Researcher: How does a nanobody grip a surface made largely of loops and crowded with aspartate and glutamate? The site belongs to a RelE/ParE family toxin from a type II toxin-antitoxin system of Cyanobacteriota.

Target sequence: MYRVRLQATVYDERKALPGNIRQRMKSLIDSLAKEPRPYNSIELDLEEVDTDWEIRRIRLSMWRVIYAIDEEFQQVAVLAIRKRPPYDYEDISDLLANLE

Starting nanobody: EVQLVESGGGLVQPGGSLRLSCAASGFTFKRFSMSWVRQAPGKGLEWIGRINRFGRTNYNPSLESLVTISRDNSKNTLYLQMNSLRAEDTATYYCARVRSGTTYAGLGAISYWGQGTTVTVSS

Co-folded model of the target and the binder:
């Protein structure tokens, strides 16, 4: 199983969700431990982010969960929960830098 | 269990070209960035470049005009094309797996090394 962790800002983002979405989001994130690449996830090819993390996105209702996989150590880092995620270069790079 | 086996080395004349191959096994090749590194006789390791899972490359600026890294995920194979070879390019060439979960490039980001293949550039 993969070890799943949330960045500090993600705790605040989850707390801001409507109650029914918050529970569904928790279940979705917890499920990544067993299946980090579910059928409905998409790998993001971010040309301006030079990284060896595997970046993926899952949609839940109007929200997107952006997370990173470290396959070698079987870790999942949840980077952001966003309503309409723009994938700009500086934002993702900053989130990855906080993991290191 | 992880194995990286280089091939295609040998003797080549100055100005010549050579394509090295690296056969990977024991891991899910397509999920890792890969790298080439070389070591000239009596010298330290020199990082050549990296290719990510999408086929995008980053090169050592001093070698960028001489080399091309490519990969074929369906064959679990990494390639190094070298052109306009000089005597200074004589070295052992290593295939390497890049550590996942990093934004760091270069030698410090390597988790596994191949055994190497020797290239000799000489008349």
């Amino acid at each position: 199983m993969y070890r799943v962790r949330l960045q500090a800002t993600v705790y605040d983002e989850r707390k801001a969700l409507p109650g029914n979405i918050r529970q569904r989001m928790k279940s979705l994130i917890d499920s990544l431990a067993k299946e980090p690449r579910p059928y409905n996830s998409i790998e993001l090819d971010l040309e301006e982010v030079d990284t060896d993390w595997e970046i993926r996105r899952i949609r839940l209702s109007m929200w997107r969960v952006i997370y990173a996989i470290d396959e070698e150590f079987q870790q999942v880092a949840v980077l952001a929960i966003r309503k309409r995620p723009p994938y700009d270069y500086e934002d993702i790079s900053d989130l990855l830098a906080n993991l290191e | 269990e992880v194995q990286l086996v280089e091939s295609g080395g040998g003797l080549v004349q100055p100005g010549g070209s050579l394509r090295l191959s690296c056969a990977a096994s024991g891991f899910t090749f397509k999920r890792f960035s890969m790298s080439w590194v070389r070591q000239a006789p009596g010298k330290g390791l020199e990082w050549i470049g990296r290719i990510n899972r999408f086929g995008r490359t980053n090169y050592n600026p001093s070698l960028e005009s001489l080399v091309t890294i490519s990969r074929d995920n369906s064959k679990n194979t990494l390639y190094l094309q070298m052109n306009s070879l000089r005597a200074e390019d004589t070295a052992t060439y290593y295939c390497a797996r890049v550590r996942s979960g990093t934004t760091y490039a270069g030698l410090g980001a390597i988790s596994y090394w191949g055994q190497g293949t020797t290239v000799t550039v000489s008349s």

Modeller: Carboxylates are comfortable in water, so covering them has a cost that salt bridges, hydrogen bonds and packing must repay. The starting design meets them with all three of its binding loops, CDR1, CDR2 and CDR3. Every structure and outcome here comes from computation rather than measurement. Numbering is sequential along each chain, with no antibody scheme.

Researcher: What does R53N, in the binder's CDR2, do?

Modeller: Predicted affinity falls. Arg53 forms a salt bridge with target Glu43 and rests against target Glu54, whereas the asparagine variant cannot be placed reliably. A short, neutral side chain may be a poor match for those glutamates.

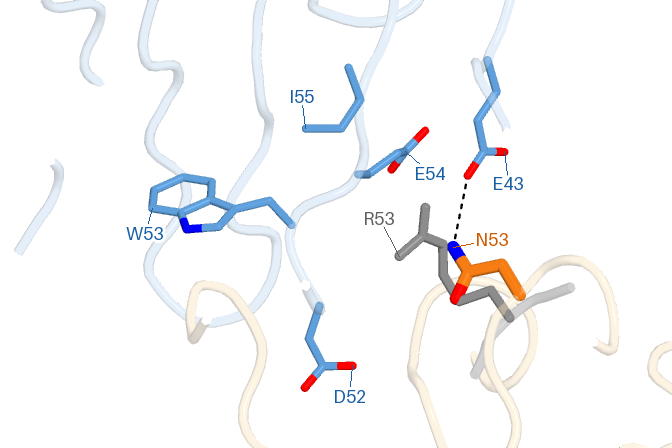
R53N is shown near target Glu43 and Glu54, with the old side chain gray, the new one orange and target residues blue. In every panel, a dashed line is a polar contact in that particular model; the text follows the consensus of the predictions, so the two can differ.

Researcher: And R53H at the same position?

Modeller: It ranks about the same as the start, which remains the running best. His53 hydrogen-bonds to target Glu43 in place of the salt bridge and gives up the contact with target Glu54. This suggests that a suitable hydrogen bond donor can stand in for arginine's charge.

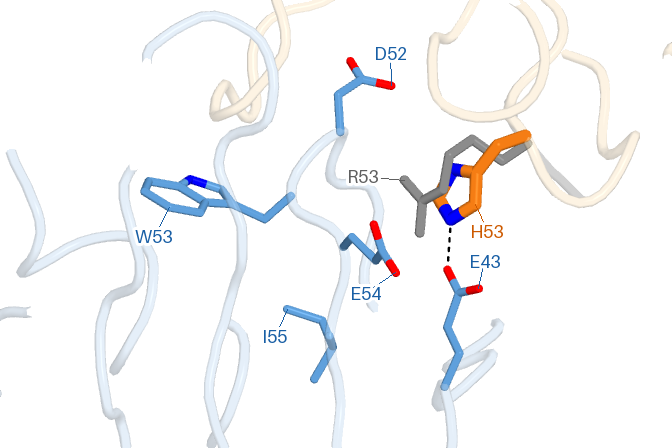
R53H is shown with target Glu43, Trp53 and Glu54.

Researcher: How does F32L fare in CDR1?

Modeller: It ranks worse. Phe32 lies against target Glu71 and Glu72, and with leucine the pose becomes uncertain. A flat ring may cover the carbon portions of those glutamates better than a branched chain does.

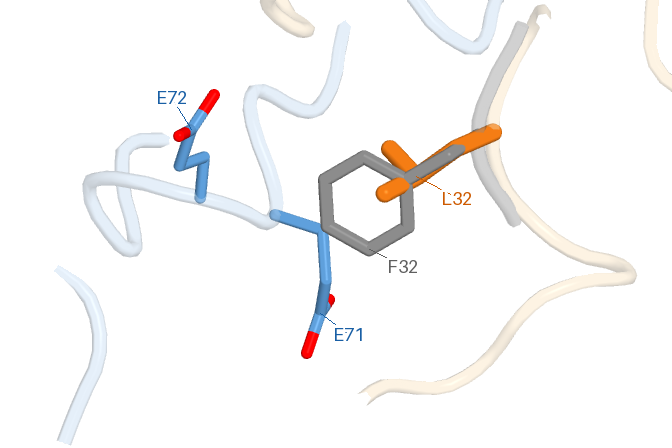
F32L is shown beside target Glu71 and Glu72.

Researcher: What about G101M in CDR3?

Modeller: Predicted affinity is lower. Gly101 uses its backbone to hydrogen-bond with target Trp53 and the backbone of target Asp52. Methionine's long side chain may be hard to accommodate, though there is no dependable pose to confirm that.

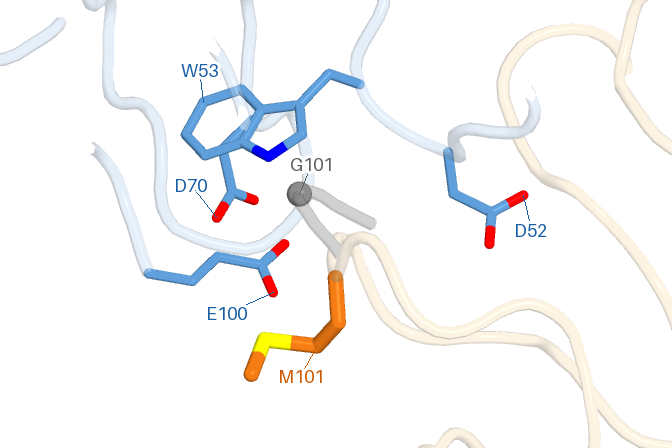
G101M is laid onto the earlier design's pose, near target Asp52, Trp53 and Asp70.

Researcher: What happens with R50M in CDR2?

Modeller: The design ranks worse. Arg50 makes salt bridges to target Asp50 and Asp52. Methionine keeps much of the length but cannot pair with a carboxylate, a plausible reason for the decline, although the variant's placement is unresolved.

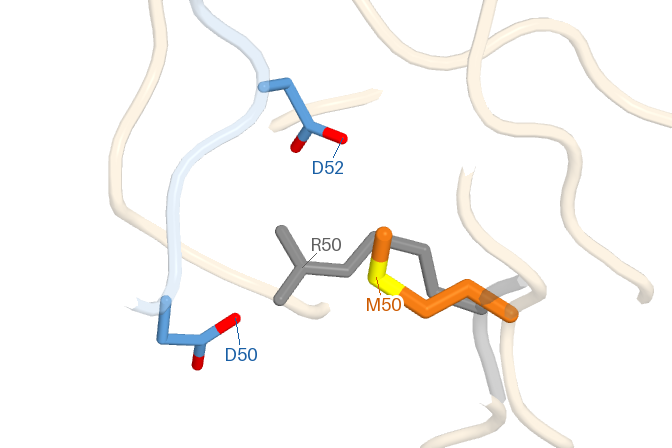
R50M is shown with target Asp50 and Asp52.

Researcher: And S33L/R99K, spanning CDR1 and CDR3?

Modeller: Predicted affinity falls. Ser33 hydrogen-bonds to target Asp52, and Arg99 leans on target Phe73. Leucine removes the hydroxyl, while lysine keeps the charge but changes the shape. With simultaneous replacements and no trustworthy pose, neither can be singled out.

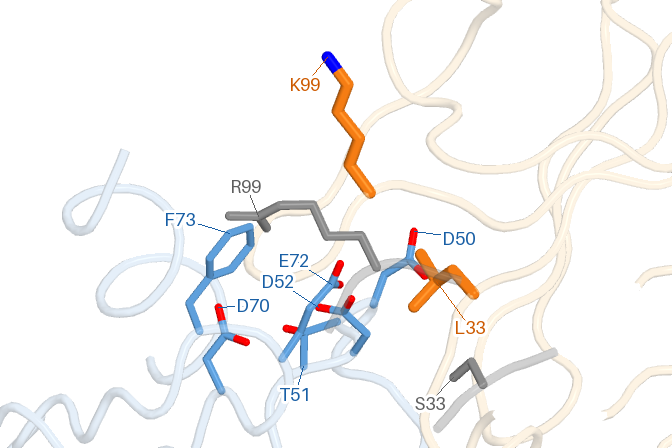
S33L/R99K is shown with target Asp52, Glu72 and Phe73.

Researcher: What does R99F do alone?

Modeller: It also ranks worse, so the start is still the running best. A ring might seem a natural partner for target Phe73, where Arg99 rests, yet the variant has no clear docking arrangement. Arginine's charge may be useful in this acidic neighbourhood.

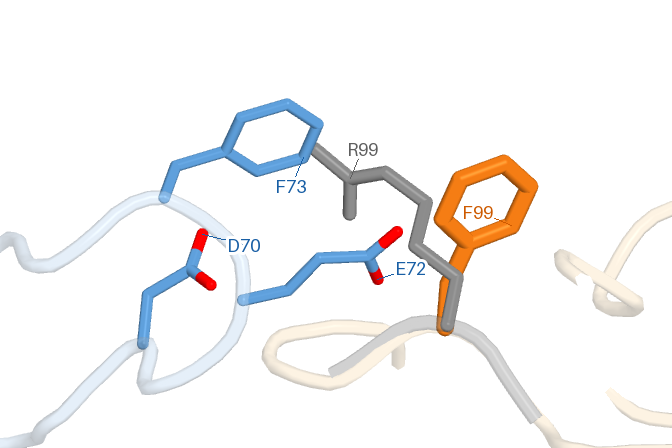
R99F is shown near target Asp70, Glu72 and Phe73.

Researcher: How about R31Y/T103R, in CDR1 and CDR3?

Modeller: Predicted affinity rises, and this becomes the running best. Arg31 has a salt bridge to target Glu71 but sits close to the positive target Arg37. Tyr31 loses the bridge and still packs against both, perhaps relieving repulsion. Binder position 103 trades contact with target Thr51 for target Ala97, in a helix, while binder Thr102 stops packing against target Asp52. The trial does not separate the contributions of the two replacements.

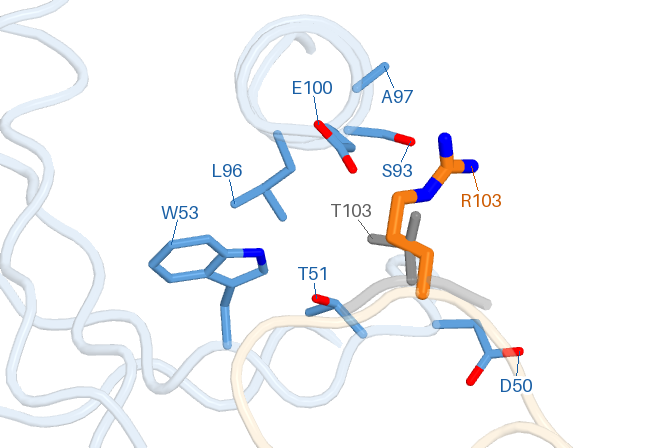
T103R is shown with target Thr51, Leu96 and Ala97.

Researcher: With those carried forward, what does G101T do?

Modeller: Predicted affinity is far higher, and Thr101 joins the running best. It keeps the backbone bond to target Asp52, now packs against that residue, and makes a backbone hydrogen bond to target Thr51 instead of Trp53. New packing also appears between binder Ser33 and target Asp52, binder Ser100 and target Trp53, and binder Thr102 and target Leu96. Ser100 loses its hydrogen bonds to target Asp70 and Glu72.

Since methionine ranks worse here, albeit in the starting design, bulk alone is an unlikely explanation. A compact, branched side chain may settle the loop into a closer fit.

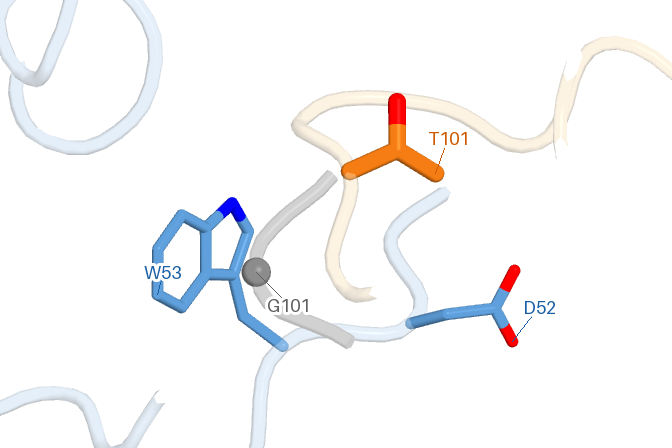
G101T is shown near target Asp52 and Trp53, with the old binder laid onto the new pose.

Researcher: What comes of R56L in CDR2?

Modeller: It ranks far worse. In the running best, Arg56 forms salt bridges with target Asp45 and Glu47 and lies along the latter. The leucine variant has no reliable pose, and the likely cost is taking a positive partner away from those acids.

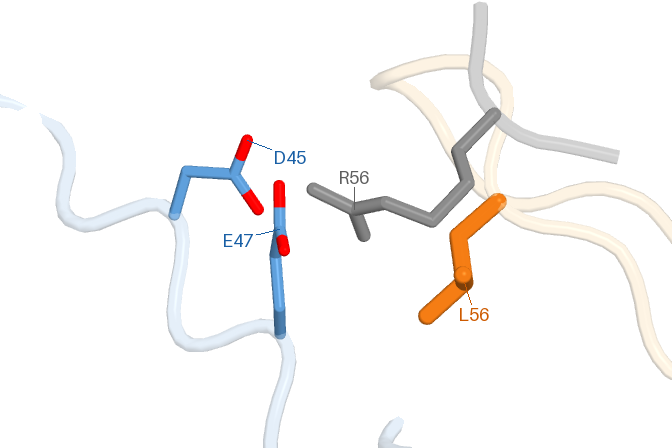
R56L is shown beside target Asp45 and Glu47.

Researcher: And S111I in CDR3?

Modeller: Predicted affinity falls sharply. Ser111 only grazes target Glu72, whereas Ile111 packs against it. The contacts do not explain so large a loss, though a nonpolar group might hinder the carboxylate's access to water.

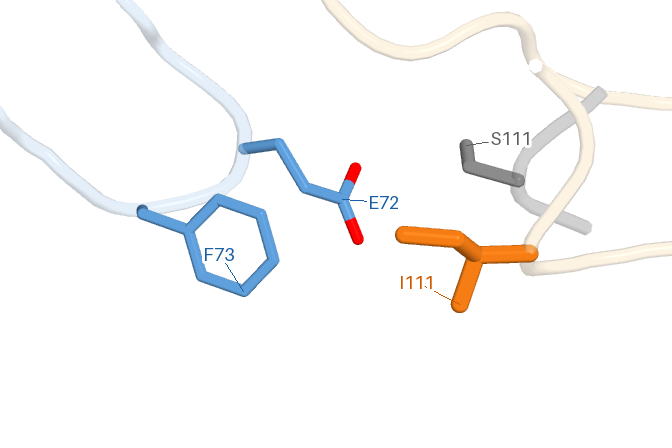
S111I is shown with target Glu72 and Phe73.

Researcher: How does S100D/S111R, both in CDR3, compare?

Modeller: It ranks far below the running best. Ser100 sits against target Trp53 and Ser111 at the edge of target Glu72, but the new side chains cannot be located with confidence. Aspartate could be repelled by the acidic surface, or arginine could crowd it. Either or both may matter.

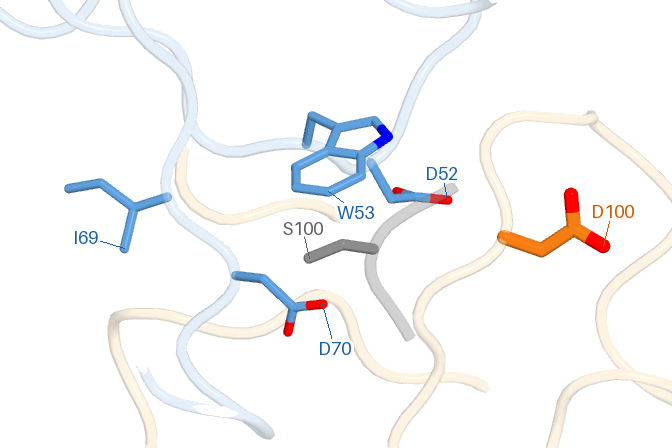
S100D is laid onto the earlier design's pose, near target Asp52, Trp53 and Asp70.

Researcher: What about N52R/R53H in CDR2?

Modeller: Predicted affinity is lower. Binder Asn52 has no consistent target contact, while Arg52 hydrogen-bonds to the backbone of target Val49 and Thr51. His53 replaces the salt bridge to target Glu43 with a hydrogen bond and packs against target Glu43 and Glu54. Binder Ser100 and Thr102 gain contacts too, so the decline has no obvious structural cause. R53H alone is neutral in the starting design, which casts suspicion on Arg52, but the background differs.

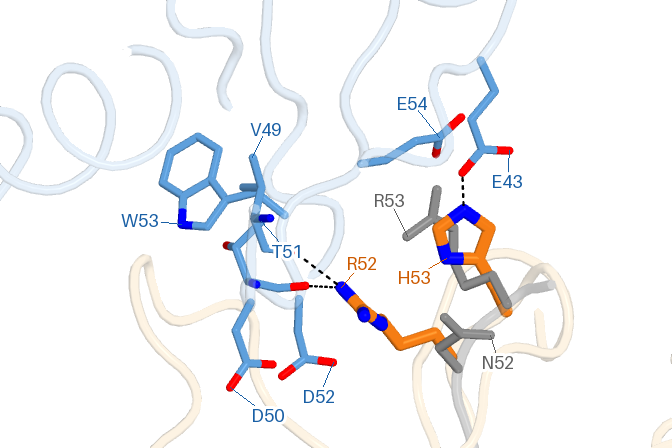
N52R/R53H is shown with target Glu43, Val49, Thr51 and Glu54.

Researcher: And F54L/T101G, in CDR2 and CDR3?

Modeller: That pair ranks far worse. Phe54 covers target Glu43, Leu44 and Asp45, and the smaller leucine loses Leu44. Gly101 gives up threonine's contacts with target Thr51 and Asp52 for a backbone bond to target Trp53. Binder Ser100 and Thr102 lose their packing against target Trp53 and Leu96, respectively, while hydrogen bonds appear to target Asp45 and Asp70. Undoing G101T could account for much of the fall, leaving the effect of F54L unknown.

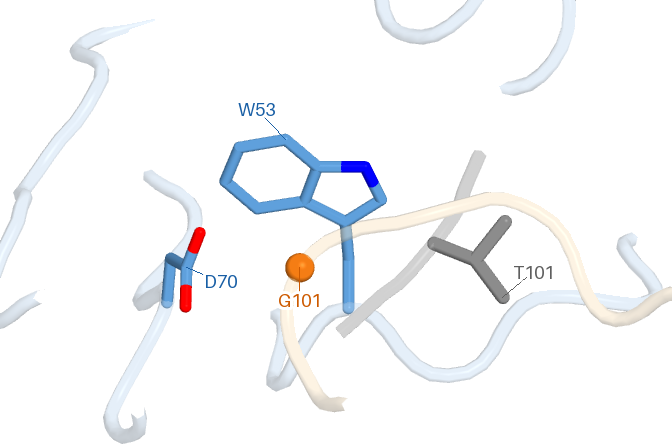
T101G is shown near target Trp53 and Asp70, with the old binder laid onto the new pose.

Researcher: What does T102H do in CDR3?

Modeller: Predicted affinity is essentially unchanged, and the running best keeps Thr102. Both residues contact target Leu96 and Ala97. Histidine adds packing and hydrogen bonds with target Ser93, and its backbone bonds to target Thr51 and Glu100. These may merely repay the cost of displacing water.

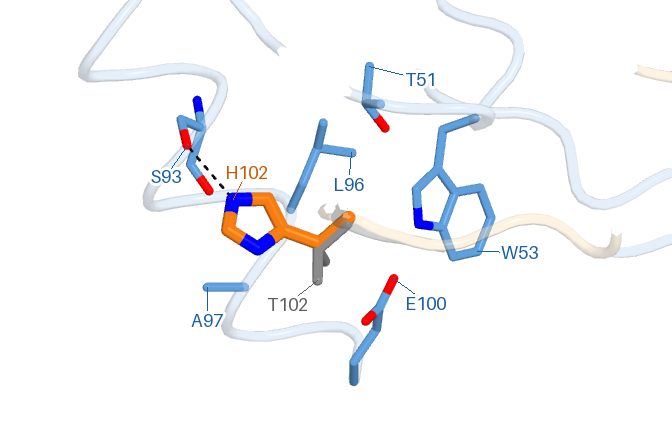
T102H is shown with target Ser93, Leu96, Ala97 and Glu100.

Researcher: How does R53N fare in the present running best?

Modeller: It ranks worse here too. Asn53 hydrogen-bonds to target Glu43 but lacks arginine's salt bridge and its contact with target Glu54. Binder Arg56 loses its bridge to target Glu47, while binder Tyr104 gains contact with target Thr51. Histidine makes a similar bond without a penalty in the starting design, so reach or size may matter as well.

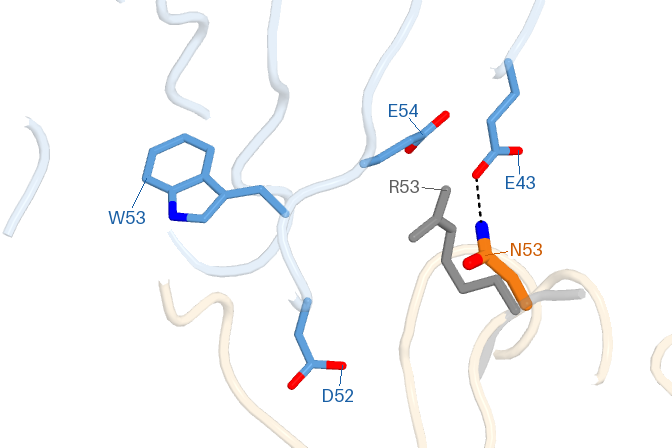
R53N is shown with target Glu43, Asp52, Trp53 and Glu54.

Researcher: What happens with T101G/R103I in CDR3?

Modeller: Predicted affinity is far lower. Arg103 by now only brushes target Asp50, and Ile103 rests against target Thr51. Glycine again loses threonine's contacts with target Thr51 and Asp52, and the packing that binder Ser33, Ser100 and Thr102 gain with G101T disappears. Ser100 recovers its bonds to target Asp70 and Glu72. This looks like G101T in reverse, although isoleucine's share is not isolated.

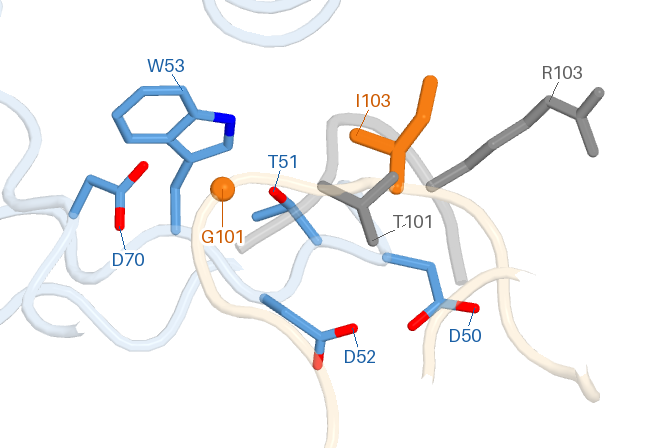
T101G/R103I is shown with target Asp50, Thr51, Asp52 and Trp53.

Researcher: And R97K, at the base of CDR3?

Modeller: Predicted affinity falls steeply. Both arginine and lysine form a salt bridge with target Glu72, but binder Thr101 exchanges its backbone bond to target Asp52 for one to target Trp53. Arginine's broad, flat guanidinium group may support a loop geometry that lysine's charge alone cannot.

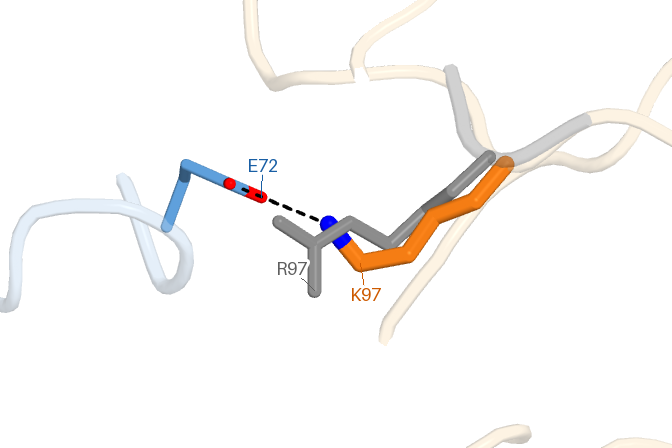
R97K is shown beside target Glu72.

Researcher: Which design is best overall?

Modeller: The one carrying R31Y/G101T/T103R. It ranks far better than the start, and its interface is predicted with moderate confidence.

Final sequence: EVQLVESGGGLVQPGGSLRLSCAASGFTFKYFSMSWVRQAPGKGLEWIGRINRFGRTNYNPSLESLVTISRDNSKNTLYLQMNSLRAEDTATYYCARVRSTTRYAGLGAISYWGQGTTVTVSS

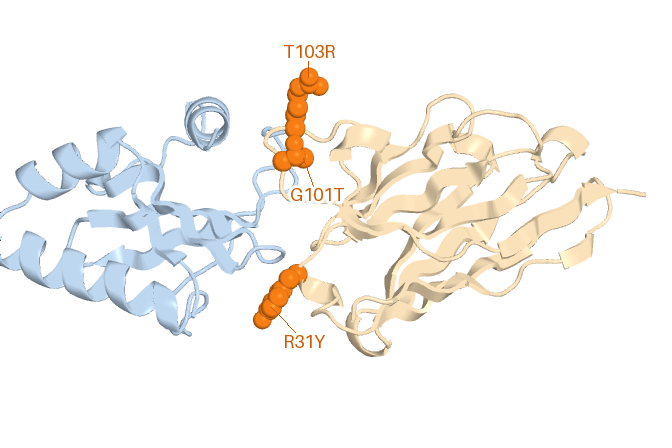
The final complex is shown with the target pale blue, the binder pale orange and the side chains changed by R31Y/G101T/T103R as orange spheres.

Researcher: So what does this target want from a binder?

Modeller: The predictions favor arginines facing its acids: binder Arg50 at target Asp52, Arg56 at target Asp45 and Glu47, and Arg97 at target Glu72, where even lysine ranks far worse. Binder position 53, facing target Glu43, takes arginine or, at least in the starting design, histidine.

They also favor close packing. The clearest gain is a compact threonine at binder position 101, against target Asp52. Binder Phe32 is preferred to leucine, and position 102 accepts threonine or histidine against the target helix. Binder Tyr31 and Arg103 are supported only as a pair, and the case for keeping Ser33, Asn52, Phe54 and Ser100 rests on combined replacements.

On the binder, the predictions argue against nonpolar replacements for Arg50, Arg56 or Arg99, asparagine at 53, methionine or a return to glycine at 101, and isoleucine at 111. Extra hydrogen bonds alone are a poor guide to predicted affinity here, and the favored design keeps its salt bridges while fitting CDR3 closely to the target.